The target was a bacterial protein, the large polyvalent protein-associated domain-containing protein.

Target sequence: MYDLKWILDHDDKYRYQLLDRMRMDCAYYLGNGQIYENHLWADNEKEQIEYMKAIWNSFPAESKPEWLTYEQILECEEKMMALKVLKEAQV

Starting nanobody (VHH), numbered sequentially along the chain: QLQLVESGGGLVQAGGSLRLSCTASGSSGAFGWFRQGPGKEREFVAVIGYRIKVTYYVDSVKGRFTISRDNAKNTLYLQMNSLKSEDTAVYYCAAKTSIFEDSHYWGKGTRVTVSS

In silico complex, binder last:
Amino acid sequence: MYDLKWILDHDDKYRYQLLDRMRMDCAYYLGNGQIYENHLWADNEKEQIEYMKAIWNSFPAESKPEWLTYEQILECEEKMMALKVLKEAQV
Amino acid sequence: QLQLVESGGGLVQAGGSLRLSCTASGSSGAFGWFRQGPGKEREFVAVIGYRIKVTYYVDSVKGRFTISRDNAKNTLYLQMNSLKSEDTAVYYCAAKTSIFEDSHYWGKGTRVTVSS
């Protein structure tokens, strides 16, 4: 069972490694085209984006990762949202 | 609660062009068009994102339809060129304001009829 409090209680090394893993999972989810939630560490888009934002914000300004901007998290969210619109049928 | 109002539908001959508009009462993240033809289920047509304006289209309209948006006016457009009779449908504007929502906001639709 993973929740946000459990994640944020870890040290910086763990939180950097998890954020990088989640970044790569998002790239795979978007790039290989199947949009399967189980490709995401959090197993769903909502928690994936919420956790990435929270982990990113948990670092002080001088310790933000050089390999991921907050803007890039927002761009990932936009792509996920657009793809969900595309995939959802309306009856 | 987001309100969506479509306009620009009408009667047009095959091969013709038409531009649809949809004005939203506020900002939205993903903005898109769906359509429902006679006796058919509603189907996806196109979607555009807010920030980088990423676009996706159903294959049957690629190269003929162009989705765009004006974020300052909260307005979505669909430029429809080289129209075919199978494009006849009620076109609906749809919006998603959060990845956390399970459903879309929908407009009431605008009718497009393509005569052969």
């Amino acid at each position: 069972m993973y929740d946000l409090k459990w994640i944020l209680d870890h040290d910086d090394k763990y939180r950097y490694q998890l954020l990088d893993r989640m970044r790569m999972d998002c790239a795979y989810y978007l790039g290989n085209g199947q949009i399967y939630e189980n490709h995401l560490w959090a197993d769903n888009e909502k928690e994936q984006i919420e956790y990435m934002k929270a982990i990113w914000n948990s670092f002080p300004a001088e310790s933000k990762p050089e390999w991921l901007t907050y803007e890039q998290i927002l761009e990932c969210e936009e792509k996920m949202m657009a793809l969900k619109v595309l995939k959802e049928a309306q009856v | 609660q987001l309100q969506l109002v479509e306009s620009g539908g009408g009667l047009v001959q095959a091969g013709g062009s038409l531009r649809l508009s949809c004005t939203a009462s506020g900002s939205s993240g993903a903005f898109g068009w769906f359509r429902q033809g006679p006796g058919k289920e509603r189907e996806f047509v196109a979607v555009i994102g807010y920030r980088i304006k990423v676009t996706y289209y159903v294959d049957s309209v690629k190269g003929r339809f162009t989705i765009s948006r004006d974020n300052a006016k909260n307005t979505l457009y669909l430029q429809m060129n080289s129209l075919k009779s199978e494009d006849t449908a009620v076109y609906y504007c749809a919006a998603k304001t959060s990845i956390f929502e399970d459903s879309h906001y929908w407009g009431k639709g605008t009718r497009v009829t393509v005569s052969s």

Every structure and binding outcome described here was computed, not measured.

The first mutant was A30L+I99W. In the starting binder, Ala30 touched target Met81, and Ile99 lay against target Glu45 and Met80. The modelled interaction became stronger, making this the running best. Leu30 added target Ala82, while Trp99 also reached target Lys46, Glu77 and Met81, hydrogen-bonding to Glu77. Both larger side chains probably buried more surface, so neither could take sole credit.

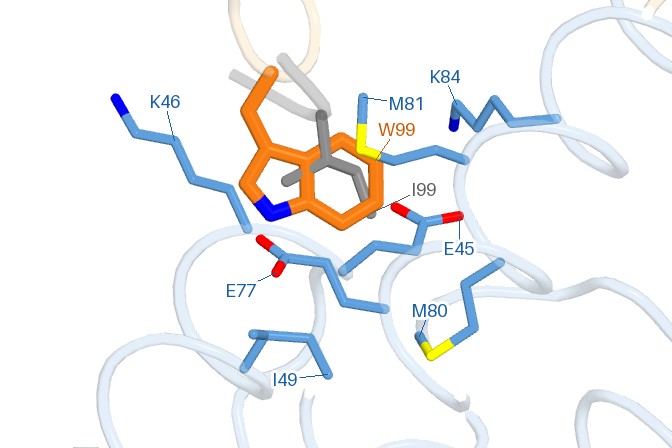
I99W, with the old side chain in gray, the new one in orange, and target residues including Glu45, Glu77 and Met81 in blue. Only one of the repeated predictions is pictured each time, with dashes for its possible hydrogen bonds; the text counts only contacts that most of the models share.

V54M+W99V changed that tryptophan along with binder Val54, which touched target Glu78 and Lys79. The result was a weaker modelled interaction. Met54 traded Lys79 for target Ala82 and lost a backbone hydrogen bond to Glu78, while Val99 gained target Ile49 but left Glu45, Lys46 and Met80. Either rearrangement could have been responsible.

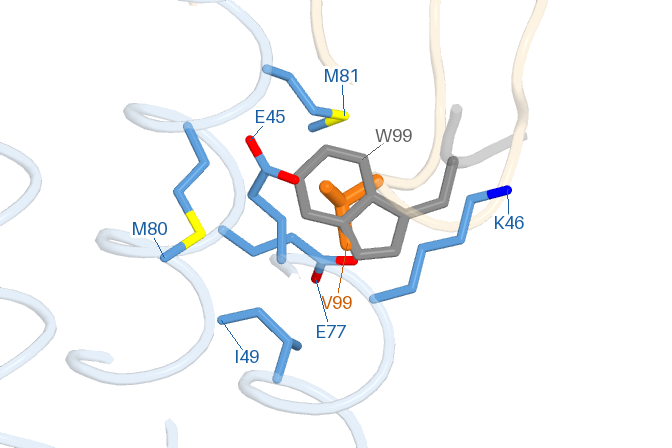
W99V beside target Glu45, Ile49, Glu77 and Met81.

W99F alone replaced the indole that hydrogen-bonded to target Glu77. The modelled interaction was about as strong as before, and the running best kept Trp99. Phe99 lost the bond but covered the same target residues plus Ile49, suggesting that packing could make up for it.

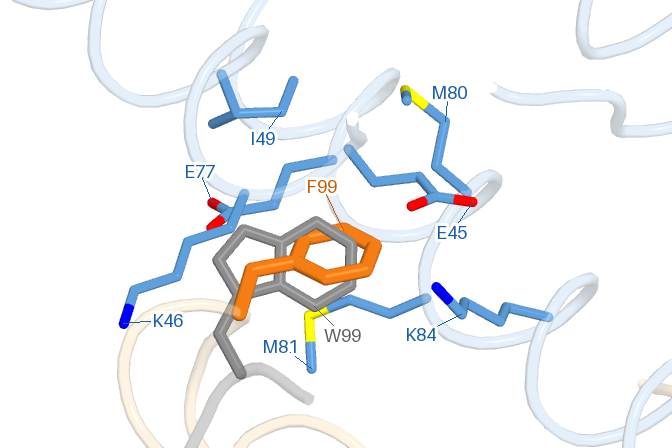
W99F among target Lys46, Ile49, Glu77 and Met80.

L30F+R51H altered binder Leu30, which touched target Met81 and Ala82, and Arg51, which formed a salt bridge with target Glu71. This pair weakened the modelled interaction. His51 still met target Leu74 and Glu78 but lost the bridge, as might be expected of a shorter, mostly neutral side chain. Phe30 shifted from Ala82 to target Val85, which may also have mattered.

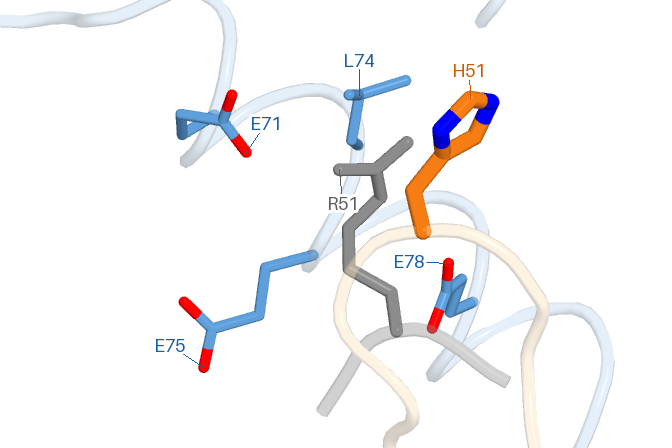
R51H with target Glu71, Leu74, Glu75 and Glu78.

In G29S+W99Y, the outgoing glycine had no steady target contact, whereas the tryptophan spanned the target patch around Glu45 and Met81. The modelled interaction grew stronger, and both substitutions entered the running best. Ser29 likewise found no steady partner, and Tyr99 touched only target Glu77 and Met81. The contacts did not explain the gain.

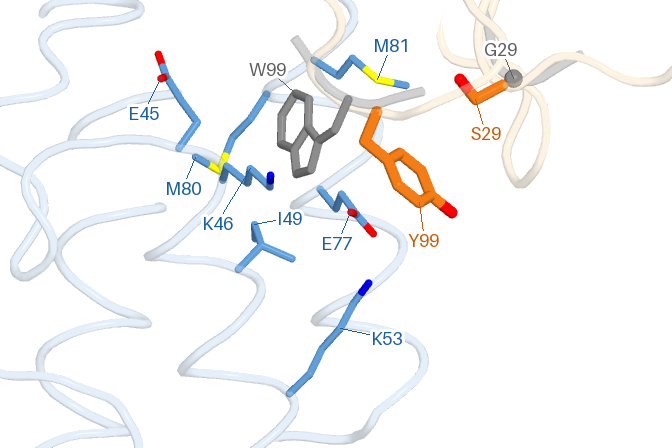
G29S+W99Y, shown with target Glu45, Glu77, Met80 and Met81.

R51S+Y56H replaced binder Arg51, then touching target Leu74 and Glu78, and Tyr56, which rested on target Ala82, Leu83 and Leu86. The modelled interaction became far weaker. No reliable binding pose emerged, so one could only infer that smaller, polar side chains suited these partly hydrophobic surfaces poorly.

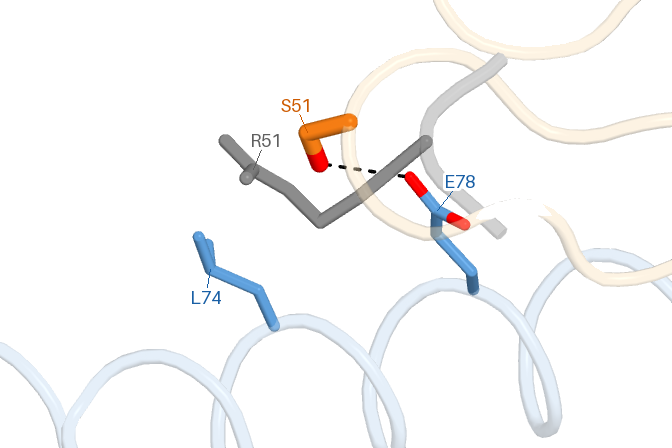
R51S near target Leu74 and Glu78.

I52S removed a branched side chain lying against target Glu75, Glu78 and Lys79. It weakened the modelled interaction. Ser52 added a hydrogen bond to Glu78 but lost the packing against Glu75 and Glu78, and binder Lys53 and Val54 lost their backbone bonds to Glu78. Charged residues have nonpolar stems, and isoleucine probably steadied the loop by leaning on them.

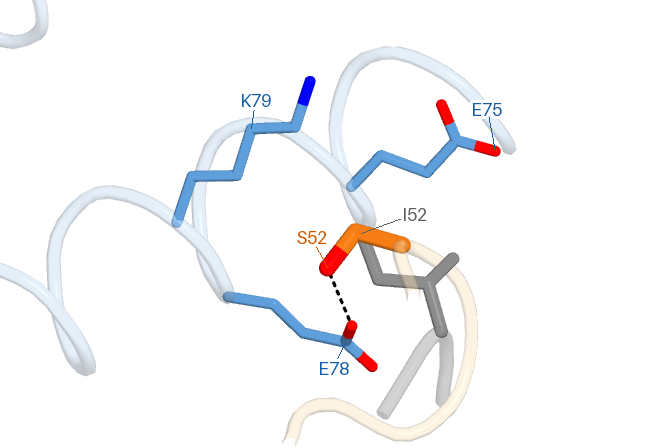
I52S beside target Glu75, Glu78 and Lys79.

Y56W enlarged the ring that sat on target Ala82, Leu83 and Leu86. A much weaker modelled interaction followed, and the binder could not be placed with confidence. Aromatic character alone was apparently insufficient, and the indole may have been too bulky for this helical surface.

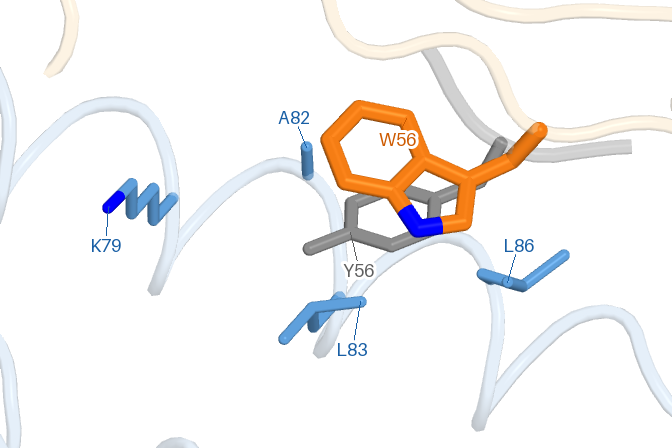
Y56W with target Lys79, Ala82, Leu83 and Leu86.

Y50K+Y99M exchanged two binder tyrosines: Tyr50 made a backbone hydrogen bond to target Glu78, and Tyr99 touched target Glu77 and Met81. The modelled interaction weakened sharply. Lys50 kept its bond and Met99 spread over more of the target, but binder Lys53 and Val54 lost their backbone bonds to Glu78. Disturbing that loop may have outweighed the wider contact.

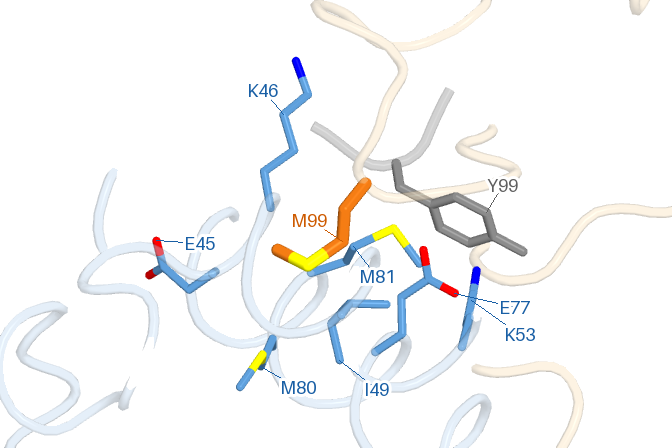
Y99M among target Glu45, Ile49, Glu77 and Met81.

Y50L+V54G changed two binder residues whose backbones bonded to target Glu78, with Val54 also touching target Lys79. The modelled interaction was far weaker, with no dependable pose to inspect. Glycine removes packing and adds flexibility, a plausible cause that could not be separated from the loss of the tyrosine ring.

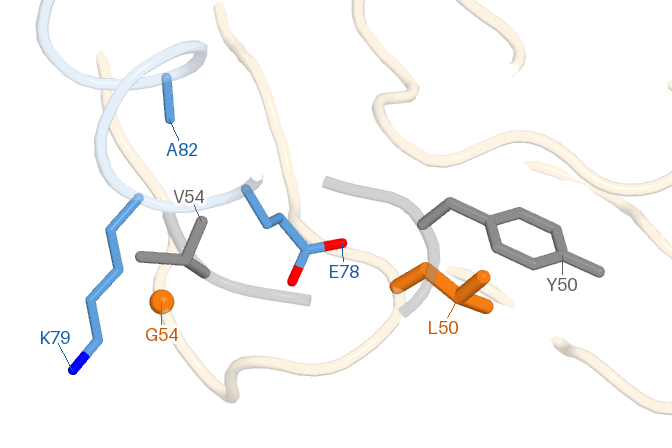
Y50L+V54G near target Glu78, Lys79 and Ala82.

H104W replaced a histidine that only grazed target Val85 in the running best. The modelled interaction strengthened, and the substitution was carried forward. Trp104 settled against Val85, probably because its larger, more hydrophobic ring covered the valine better. Elsewhere, binder Arg51 gained target Glu75, and binder Phe100 gained target Ile49 and Glu77.

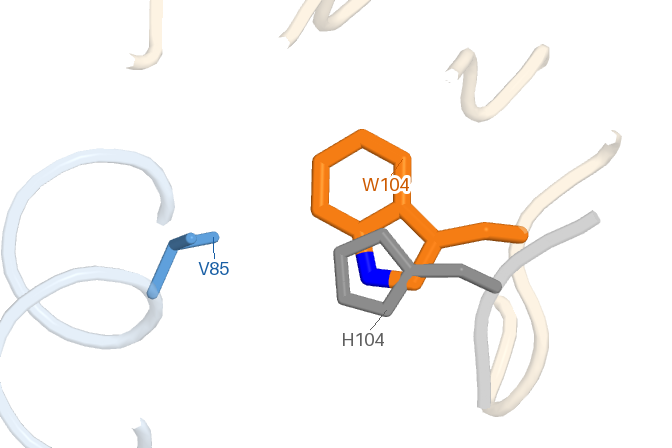
H104W beside target Val85.

G49P+Y99P put prolines in place of binder Gly49, which skimmed target Glu78, and Tyr99, which now touched target Glu77 and Met81 and hydrogen-bonded to Glu78. The modelled interaction came out weaker. Pro49 pressed against Glu78, but the hydrogen bonds to it from binder positions 52 and 99 disappeared. Proline's restricted backbone may have distorted either loop.

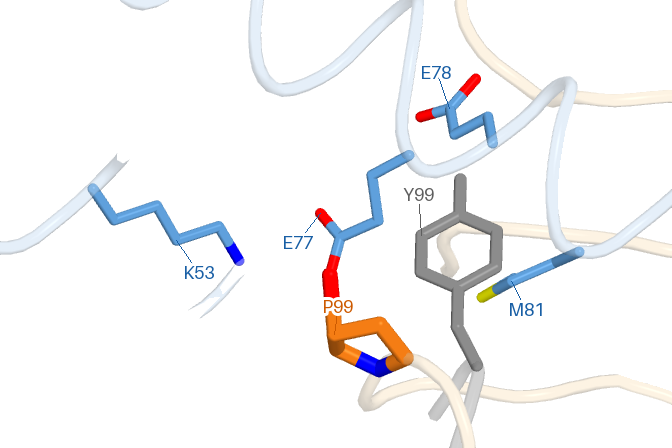
Y99P with target Glu77, Glu78 and Met81.

Y99M+F100K changed the same tyrosine together with binder Phe100, which contacted target Glu45, Lys46, Ile49, Glu77 and Met81. Together they weakened the modelled interaction. Met99 packed broadly but lacked the bond to target Glu78, and Lys100 scarcely reached target Lys46 and Glu50. A flexible, charged chain was probably a poor substitute for the phenyl ring.

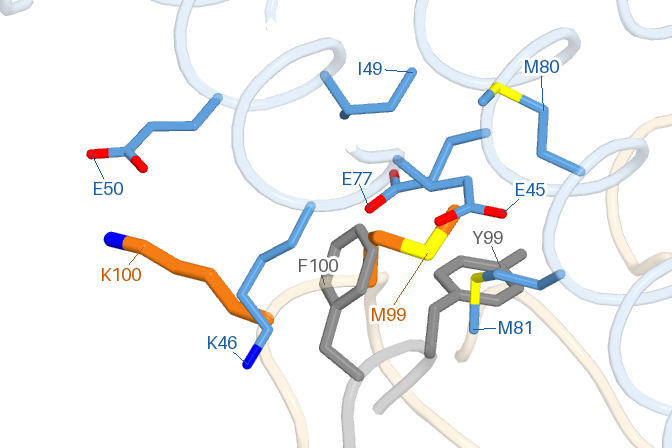
Y99M+F100K among target Lys46, Glu50, Glu77 and Met81.

K53N altered a binder lysine whose contact was a backbone hydrogen bond to target Glu78. The modelled interaction lost strength. Asn53 made only a glancing contact with Glu78, suggesting that a side chain can matter by influencing where its backbone sits.

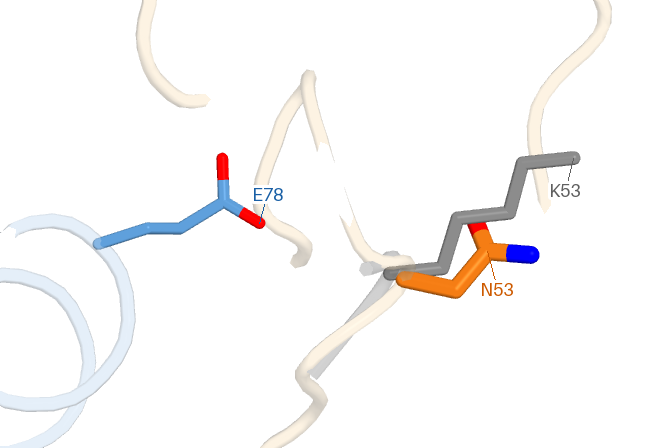
K53N next to target Glu78.

F100R, on its own, removed the ring that stretched from target Glu45, Lys46 and Ile49 across to Glu77 and Met81. This left the modelled interaction far weaker. Arg100 merely brushed Lys46, and binder Lys53 lost its bond to target Glu78. Lost hydrophobic packing was the likely cause, perhaps compounded by a positive charge near the target lysine.

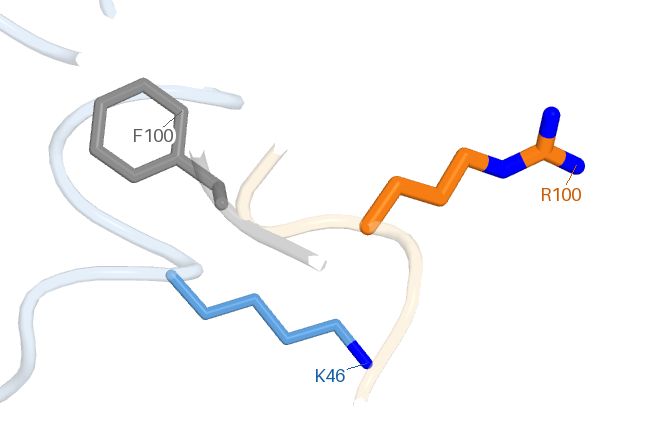
F100R near target Lys46, with the old binder superimposed on the new pose.

Y99I+F100M substituted nonaromatic hydrophobic chains for both binder rings lying on target Glu77 and Met81. The modelled interaction got weaker. Ile99 packed widely but lost the bond to target Glu78, while Met100 touched only target Lys46 and Glu50. Hydrophobicity alone seemed unable to replace the paired rings.

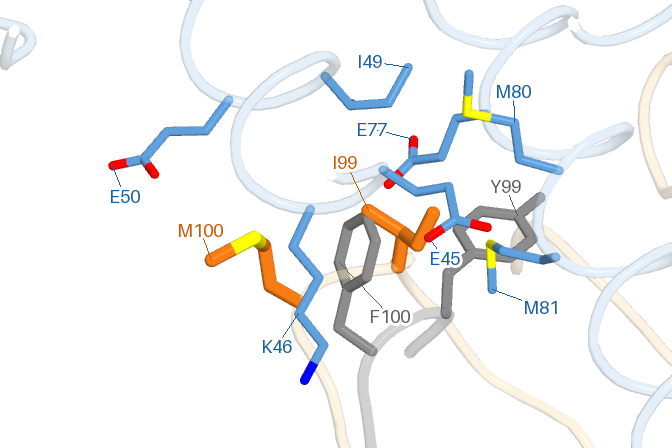
Y99I+F100M with target Lys46, Ile49, Glu50 and Glu77.

Y50R+F100K replaced binder Tyr50, backbone-bonded to target Glu78, and Phe100, on the target patch around Ile49 and Met81. The outcome was a weaker modelled interaction. Arg50 preserved the bond, but Lys100 hardly met target Lys46. Loss of the phenyl packing again offered an explanation, although Arg50 may have contributed.

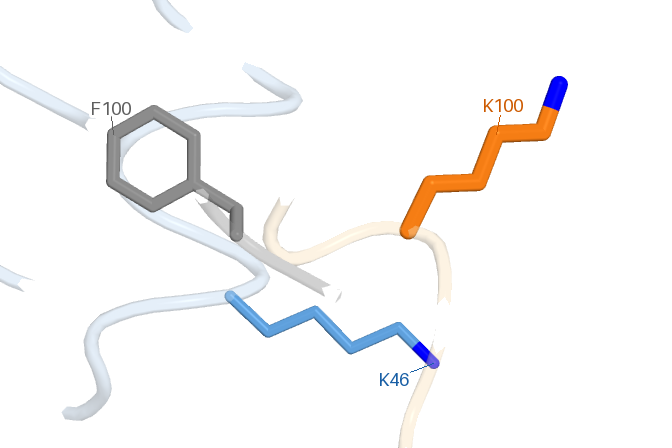
F100K near target Lys46, with the old binder overlaid on the new pose.

S29K+F100Y changed binder Ser29, in marginal contact with target Glu78, and added a hydroxyl to the ring that touched target Glu77 and its surroundings. The modelled interaction became stronger, and this mutant became the running best. Lys29 stayed marginal, while Tyr100 gave up target Glu45 and Ile49, kept Lys46, Glu77 and Met81, and hydrogen-bonded to Glu77. That bond, or the lysine's charge near an acidic surface, may have helped.

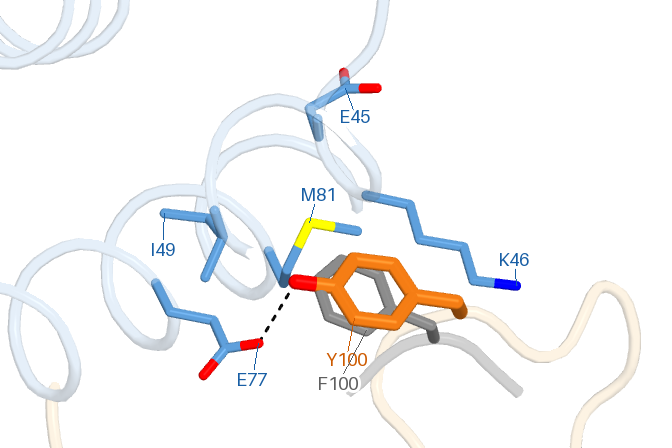
F100Y among target Lys46, Ile49, Glu77 and Met81.

V54Y+Y100V replaced binder Val54, against target Glu78 and Lys79, and the tyrosine bonded to target Glu77. The modelled interaction weakened greatly. Tyr54 retained only Lys79, Val100 was almost out of reach of target Lys46, and binder Lys53 and Tyr99 lost their bonds to Glu78. Excess bulk at one position, too little at the other, or both could have been responsible.

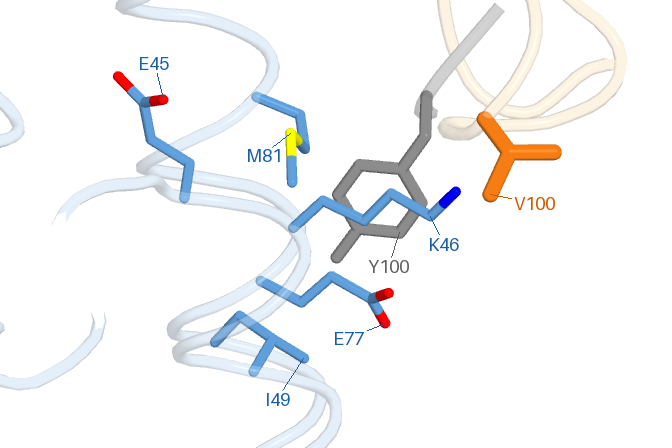
Y100V with target Glu45, Lys46, Glu77 and Met81.

The best design overall was therefore G29K+A30L+I99Y+F100Y+H104W relative to the start, with a far stronger modelled interaction and a confidently predicted interface.

Final sequence: QLQLVESGGGLVQAGGSLRLSCTASGSSKLFGWFRQGPGKEREFVAVIGYRIKVTYYVDSVKGRFTISRDNAKNTLYLQMNSLKSEDTAVYYCAAKTSYYEDSWYWGKGTRVTVSS

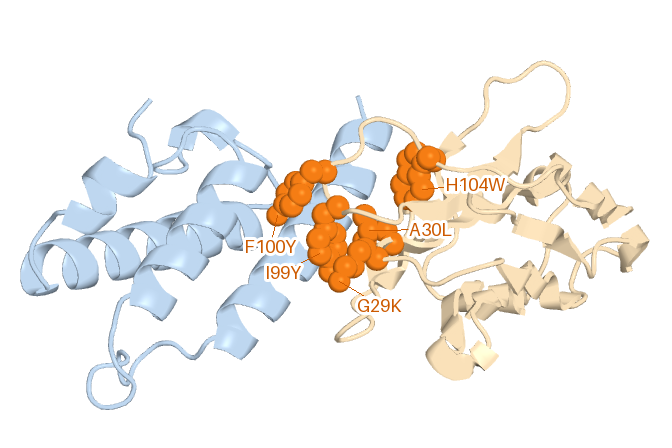
The whole final complex, with the target in pale blue, the binder in pale orange, and side chains that differ from the start as orange spheres.

Taken together, the predictions favored a binder that followed the target's helical surface from Glu71 to Ala89. Binder residues 50 to 53 held target Glu78 through backbone hydrogen bonds. That loop did best with a long, positive Arg51 reaching target Glu71, branched hydrophobic Ile52 and Val54 beside target Lys79, and Tyr50 and Lys53 retained. Farther along, binder Leu30, Phe44, Val47, Tyr56 and Trp104 supplied aliphatic and aromatic cover for target Ala82, Leu83, Val85, Leu86 and Ala89. At binder positions 99 and 100, the preferred design carried tyrosines, whose rings lay on target Met81 while they hydrogen-bonded to target Glu78 and Glu77, respectively.

The predictions disfavored serine at binder position 52, asparagine at 53, tryptophan at 56 and every nonaromatic residue tried at 100. Prolines at 49 and 99 and replacements at 50, 51 and 54 also fared poorly, though they were tested only in pairs. Wider contact at one position was not enough, and many weaker models had lost part of the backbone grip on target Glu78.